Substitutions in a minibinder against a leucine-rich repeat domain

The target, a leucine-rich repeat domain from Heracleum sosnowskyi: MLGLKECFVEGQISRRLPPEEVNVLREIADQLRKKDWNFSVNPCDENHPNWNTPNIKSRPQYNNSVICSCSFPGGICHIEMIFLKGQDLDGIPPPSLAKLPYIKQIDLTRNYLHGTIPNEWASTKLELMSFIVNRLSGPIPGYIGNISTLKYLSLEHNMFRGSVPAELGKLVNLQNL

The starting binder, 73 residues long: EHDIVDVFKIKDIADYLDWKLGTYVYAELKEDNTIWLEVDTDDTEEIRRAFLKELKRKGLDKKYRVRARKRQN

Backbone model:
């Protein structure tokens, strides 16, 4: 609960995720090849562990979660952070992430994702991204430099090739690729 | 209240070492700038030194101290 005016007093339903963002999460699941999110559960309900519980029992320190910001009028929530570490995902970094208007952080550490950072992500307000230990490949895209909000990017231990694009020079805390 | 970028760098080092060494590695950053590593191996000093090497590579070894202990069950 953020310190903004409480809209819960005026409504009967709180912590509501717009249906279009639920549909985006379905697209993200398909793109990641993640099969174990339970879409009958509100992802913004802090008391439902199946969105916030790690799927890999040997790594309980991976507090994997979908995190919402619910400080909006009318009890509306938006997806703000997605942490999916060590989940044996073998899809791609999801282009549909760009459809989440308030997405700030994505952590897909230690999976088997292939492909690259989607060009759709250039329109996001992402602040922190980690893809350490995956199978991403090809050149590092210059359009990442268009994400002016970005404070941290880790592409270490992937299969990228070529020079770091000059466009990334404006990202203060870029990690070695 | 720690710099979120530093938190991500520390977390990434732990996740990398967990993968590279094939053993549990978890890093908790304490308020006094101590990074406590919880590990499953008895050779906690080996993991501590490996973590410190990565921390030096990222320029954070003067800001944070590294300690390690075996994970409690």
């Amino acid at each position: 609960m953020l310190g903004l005016k409480e809209c819960f007093v005026e409504g009967q339903i709180s912590r509501r995720l717009p249906p279009e963002e639920v549909n985006v999460l379905r697209e993200i699941a398909d793109q990641l090849r993640k099969k174990d999110w339970n879409f009958s559960v509100n992802p913004c309900d802090e008391n439902h562990p199946n969105w916030n519980t790690p799927n890999i029992k040997s790594r309980p320190q991976y507090n994997n979660s979908v995190i919402c910001s619910c400080s909006f009028p009318g009890g509306i929530c938006h997806i703000e952070m997605i942490f999916l570490k060590g989940q044996d995902l073998d899809g791609i970094p999801p282009p549909s992430l760009a459809k989440l208007p308030y997405i700030k952080q994505i952590d897909l550490t230690r999976n088997y994702l292939h492909g690259t950072i989607p060009n759709e992500w250039a329109s996001t307000k992402l602040e922190l991204m980690s893809f350490i230990v995956n199978r991403l490949s090809g050149p590092i895209p210059g359009y990442i430099g268009n994400i002016s909000t970005l404070k941290y990017l880790s592409l270490e231990h992937n299969m990228f090739r070529g020079s770091v694009p000059a466009e990334l020079g404006k990202l203060v805390n870029l990690q070695n690729l | 209240e720690h710099d979120i970028v530093d938190v991500f760098k520390i977390k990434d080092i732990a996740d990398y070492l967990d993968w590279k060494l094939g053993t549990y590695v978890y890093a908790e950053l304490k308020e006094d700038n101590t990074i406590w590593l919880e590990v499953d191996t008895d050779d906690t000093e080996e993991i501590r030194r490996a973590f410190l090497k990565e921390l030096k590579r990222k320029g954070l070894d003067k800001k944070y101290r590294v300690r390690a202990r075996k994970r409690q069950n």

The site spanned the target's strands and adjoining loops. On the strands, L128 and Y152 offered nonpolar surface beside the polar D107 and S130, while the loops supplied Q61, K85, R110, E156 and H157. The binder laid its first helix across this face, with further contacts from a loop, its first strand and its second helix. Every structure and binding effect described here was predicted by computation rather than measured.

Each step applied substitutions to the current lead, the best binder so far. The first, Y26→N in the first strand, was superior by the score and was carried forward. Both side chains rested against target Q61. Elsewhere, binder K9 lost touch with target Q175, and binder D18 lost its salt bridge to target R59. These contacts did not explain the gain.

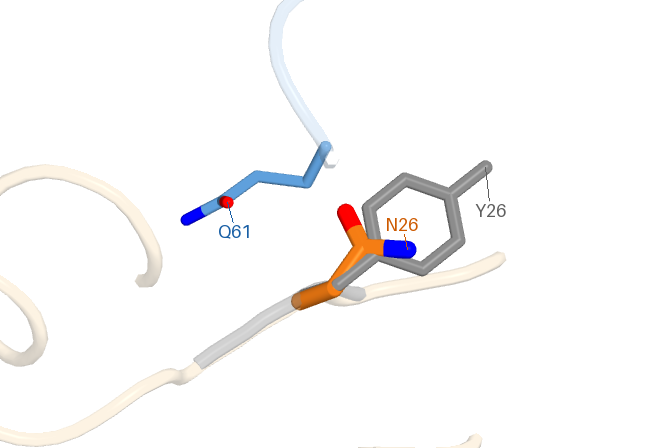
Y26→N beside target Q61, with the old side chain in gray, the new one in orange and the target in blue. These views use one predicted model apiece and draw its polar contacts as dashes; the text follows the consensus of the predictions, so the two can differ.

Y16→H, in the first helix, proved inferior and was dropped. Histidine kept tyrosine's contact with target H157 and added a hydrogen bond to it. Perhaps that bond could not make up for a smaller, more polar ring.

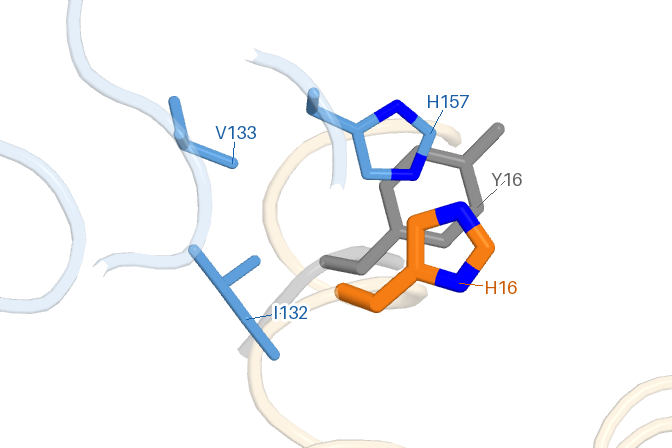
Y16→H with target I132, V133 and H157.

The next step, D18→L/R57→Y, altered both helices and was far inferior by the score. Leucine still touched target Q61 and R110, but could form neither aspartate's hydrogen bond to the former nor its salt bridge to the latter. At binder position 57, a salt bridge to target E156 gave way to no lasting contact. Losing these charge pairs probably hurt, even though binder D15 picked up a bridge to R110, but the two effects could not be separated.

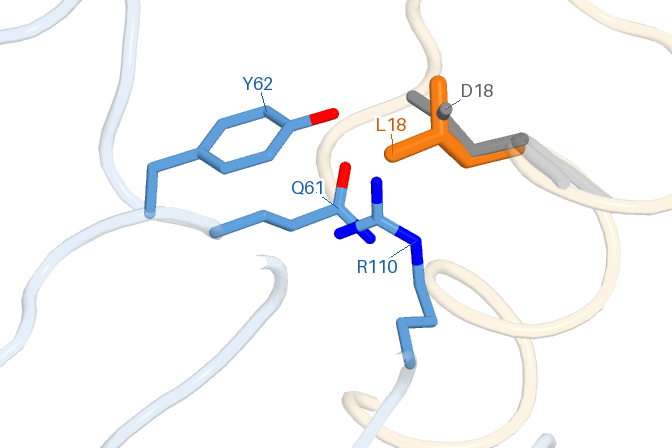
D18→L with target Q61, Y62 and R110.

With K9→Q, in the first helix, the score was essentially unchanged, so lysine stayed. Glutamine lay against target Y152 as lysine had, suggesting that this contact did not need a positive charge.

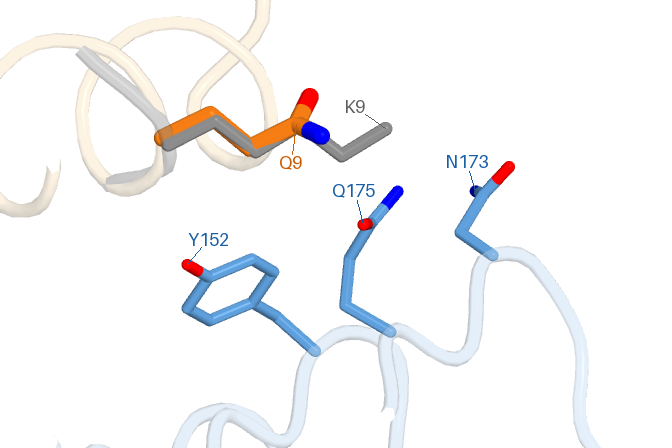
K9→Q with target Y152, N173 and Q175.

Y16→W came out about level with the current lead and was not adopted. Like histidine, tryptophan retained the contact with target H157 and added a hydrogen bond. Its larger nonpolar surface may explain why it avoided histidine's penalty.

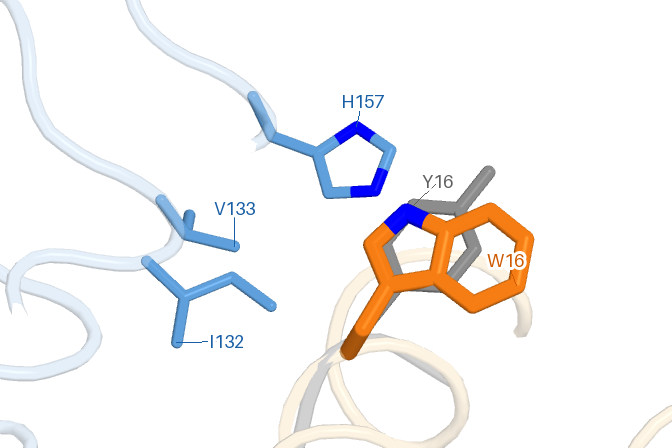
Y16→W with target I132, V133 and H157.

D12→F, in the middle of the first helix, gave a far inferior design. Aspartate had hydrogen-bonded to target S130 and Y152 and touched I132, despite sitting near the like charge of D107. Phenylalanine merely leaned on Y152 and S154, while binder I4 lost target L128 and binder F8 lost target Q105. The bulky ring probably unsettled the helix as well as removing the hydrogen bonds.

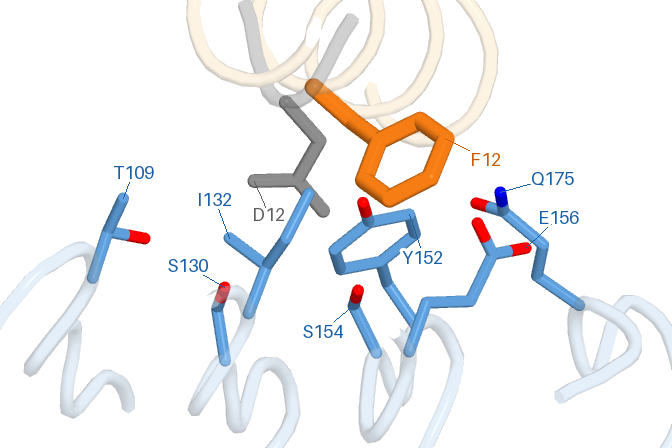
D12→F with target residues including S130, I132, Y152 and S154.

One helical turn along, D15→S was superior by the score and joined N26 in the current lead. Serine preserved the contact and hydrogen bond with target Y62, while giving up the contact with T109 and the salt bridge to K85. A small neutral side chain may have been easier to shield from water here, although the contacts alone did not account for the gain.

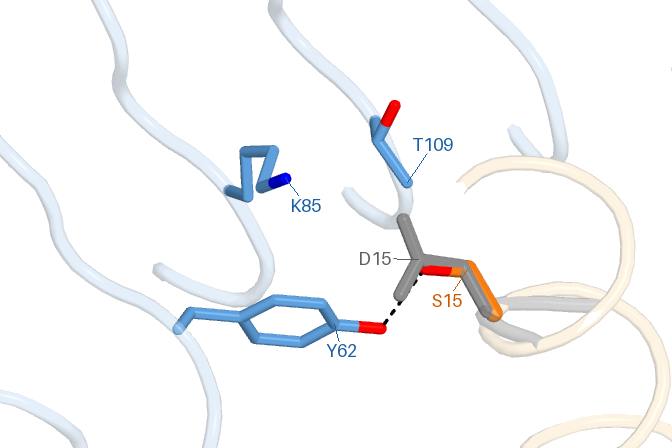
D15→S with target Y62, K85 and T109.

Y24→T/K58→T, in a loop and the second helix respectively, was inferior. The tyrosine had touched target P60 and Q61, whereas threonine reached only P60, and the backbone of binder V25 lost its hydrogen bond to Q61. At position 58, the salt bridge to target E156 disappeared. Either substitution, or both, could have been responsible.

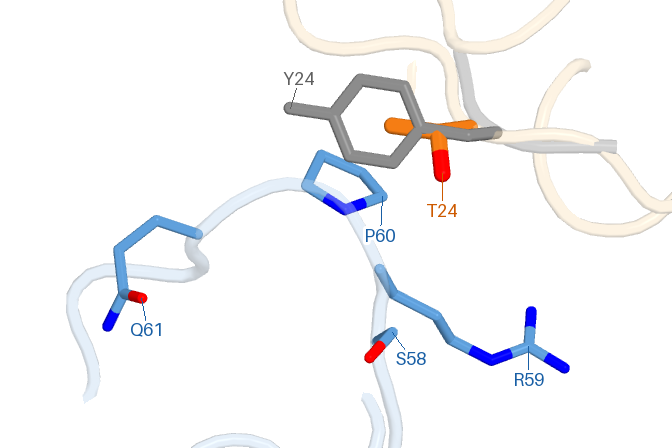
Y24→T with target S58, R59, P60 and Q61.

By the score, F8→V in the first helix was also inferior. Phenylalanine had spread across target Q105, D107, L128 and Y152, but valine reached only the latter pair. The shorter side chain probably left this part of the strand surface underfilled.

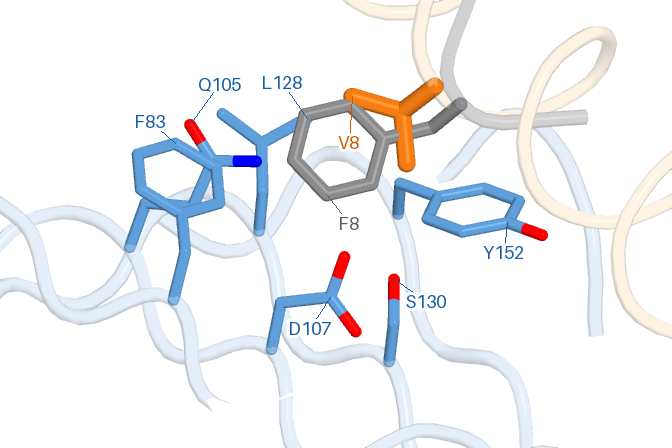
F8→V with target residues including Q105, D107, L128 and Y152.

Y16→V made little difference to the score, and tyrosine remained. Valine maintained the contact with target H157 and added I132, while binder W19 also reached H157. Apparently a nonpolar side chain could serve here without an aromatic ring.

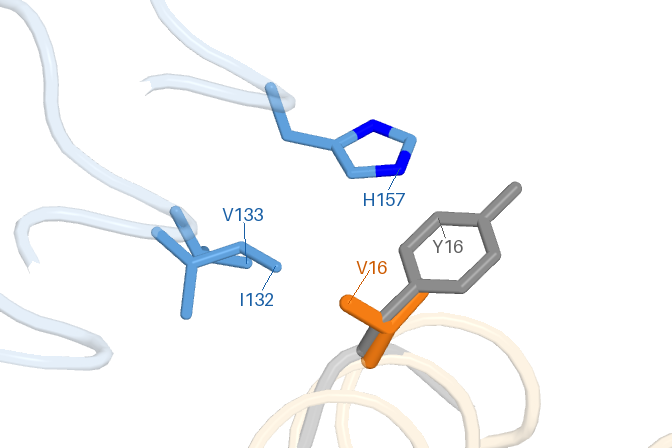
Y16→V with target I132, V133 and H157.

The first-helix pair V5→F/D12→K was far inferior. Valine had sat against target K151 and Y152, and aspartate had hydrogen-bonded to target S130 and Y152. Afterwards the binder could not be placed reliably, leaving no new contacts to interpret. A lysine near target D107 might look attractive on charge alone, but this pair offered no support for the idea and isolated neither substitution.

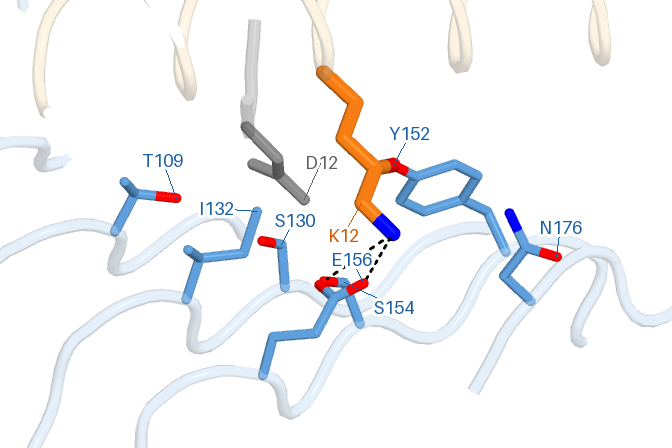
D12→K with target residues including T109, S130, I132 and Y152.

D12→Y, made alone, was likewise far inferior by the score, and the binder's position was again uncertain. Taken with the phenylalanine result, this suggested that aspartate's place beside target S130 and Y152 did not suit a large ring, even one bearing a hydroxyl.

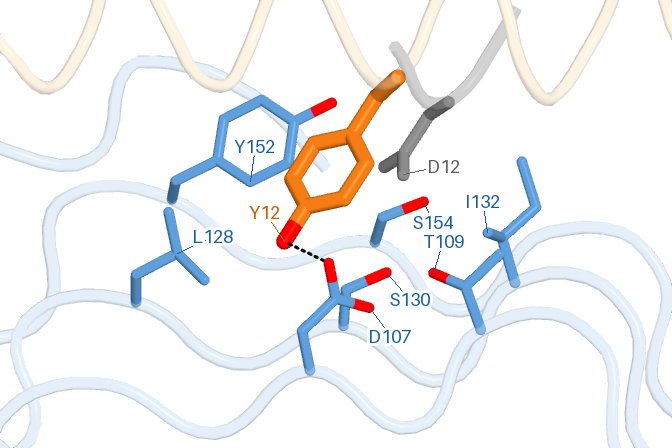
D12→Y with target residues including D107, S130, I132 and Y152.

K9→W roughly tied with the current lead and was set aside. Tryptophan extended the contact from target Y152 to S154 and N176. Binder D12 meanwhile gained a hydrogen bond to target T109 but lay less closely against Y152. Touching more of the target brought no evident benefit here.

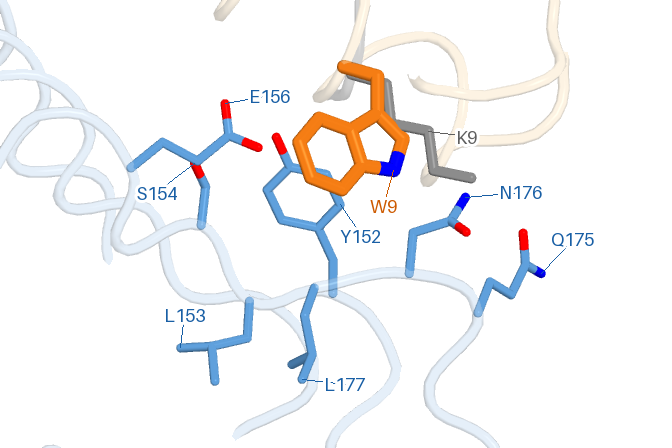
K9→W with target residues including Y152, S154 and N176.

Y16→I/D18→A turned out far inferior. Isoleucine reached target I132 and E156 as well as H157. Alanine only grazed target P60 and R110, forfeiting the hydrogen bond to Q61 and the salt bridge to R110. Binder S15 also parted from target Y62, and binder Y24 from Q61. Since valine had been tolerated at position 16, removing D18 was the likelier cause, though it was never tested alone.

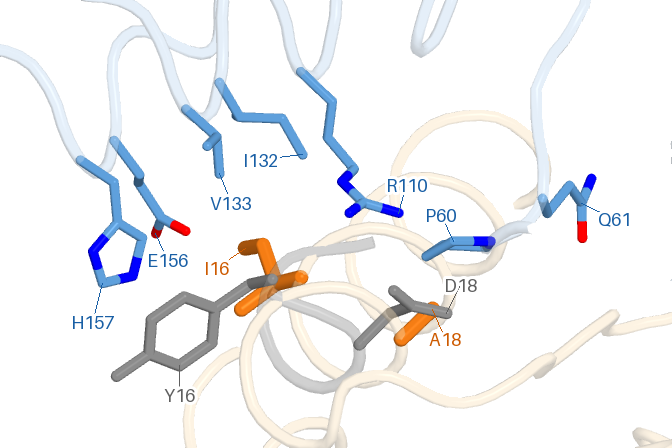
Y16→I/D18→A with target residues including Q61, R110, I132 and H157.

For Y16→N, the result was far inferior by the score. Asparagine hydrogen-bonded to target H157 but lost tyrosine's close fit against it. With histidine also unfavorable, and valine and tryptophan tolerated, nonpolar contact seemed to matter more here than a hydrogen bond.

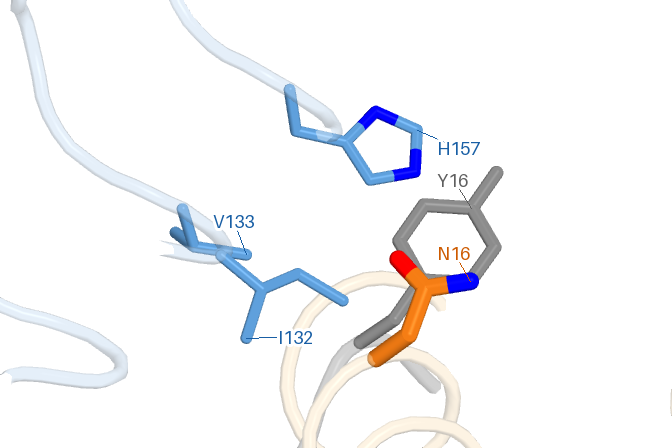
Y16→N with target I132, V133 and H157.

F8→W/I47→V was superior by the score and became the current lead. Tryptophan kept phenylalanine's contacts with target Q105, D107, L128 and Y152 and added F83, I106, M129 and S130. Binder D12 gained a hydrogen bond to target T109. Position 47, in the second helix, had no persistent contact with the target before or after. The broader ring was therefore a plausible explanation, but an effect of valine within the binder could not be excluded.

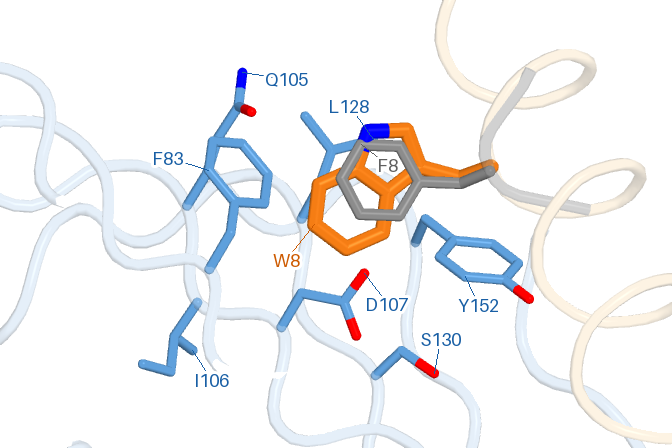
F8→W with target F83, Q105, I106, D107, L128, S130 and Y152.

That design, carrying F8→W/D15→S/Y26→N/I47→V, was the best overall. It was far superior to the start by the score, and its interface was predicted with confidence.

Its sequence: EHDIVDVWKIKDIASYLDWKLGTYVNAELKEDNTIWLEVDTDDTEEVRRAFLKELKRKGLDKKYRVRARKRQN

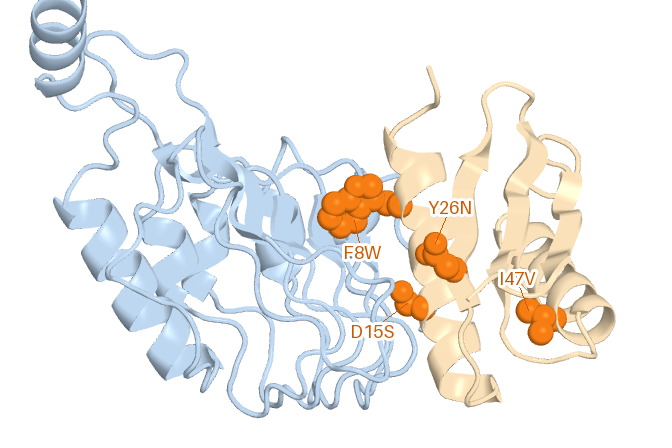
The final complex, with the target in pale blue, the binder in pale orange and the side chains that differ from the start as orange spheres.

What, then, did this target want? The predictions favored a first helix with a large aromatic at position 8, covering the target's strands around L128 and Y152 alongside binder I4 and V5. They favored aspartate at 12, hydrogen-bonded to target T109, S130 and Y152, and a small polar serine at 15, which in the final model bonded to target Y62 and K85. Position 16 called for nonpolar surface against target H157. Position 9 was permissive, and asparagine was preferred to tyrosine at 26 for reasons that remained unclear.

Around that core, the favored designs kept binder D18 paired with target R110, binder Y24 against target P60 and Q61, and binder R57 and K58 paired with target E156, although the evidence for these came only from double substitutions. The predictions argued against bulky replacements at 12, a small side chain at 8, small polar ones at 16, and stripping away those outer salt bridges.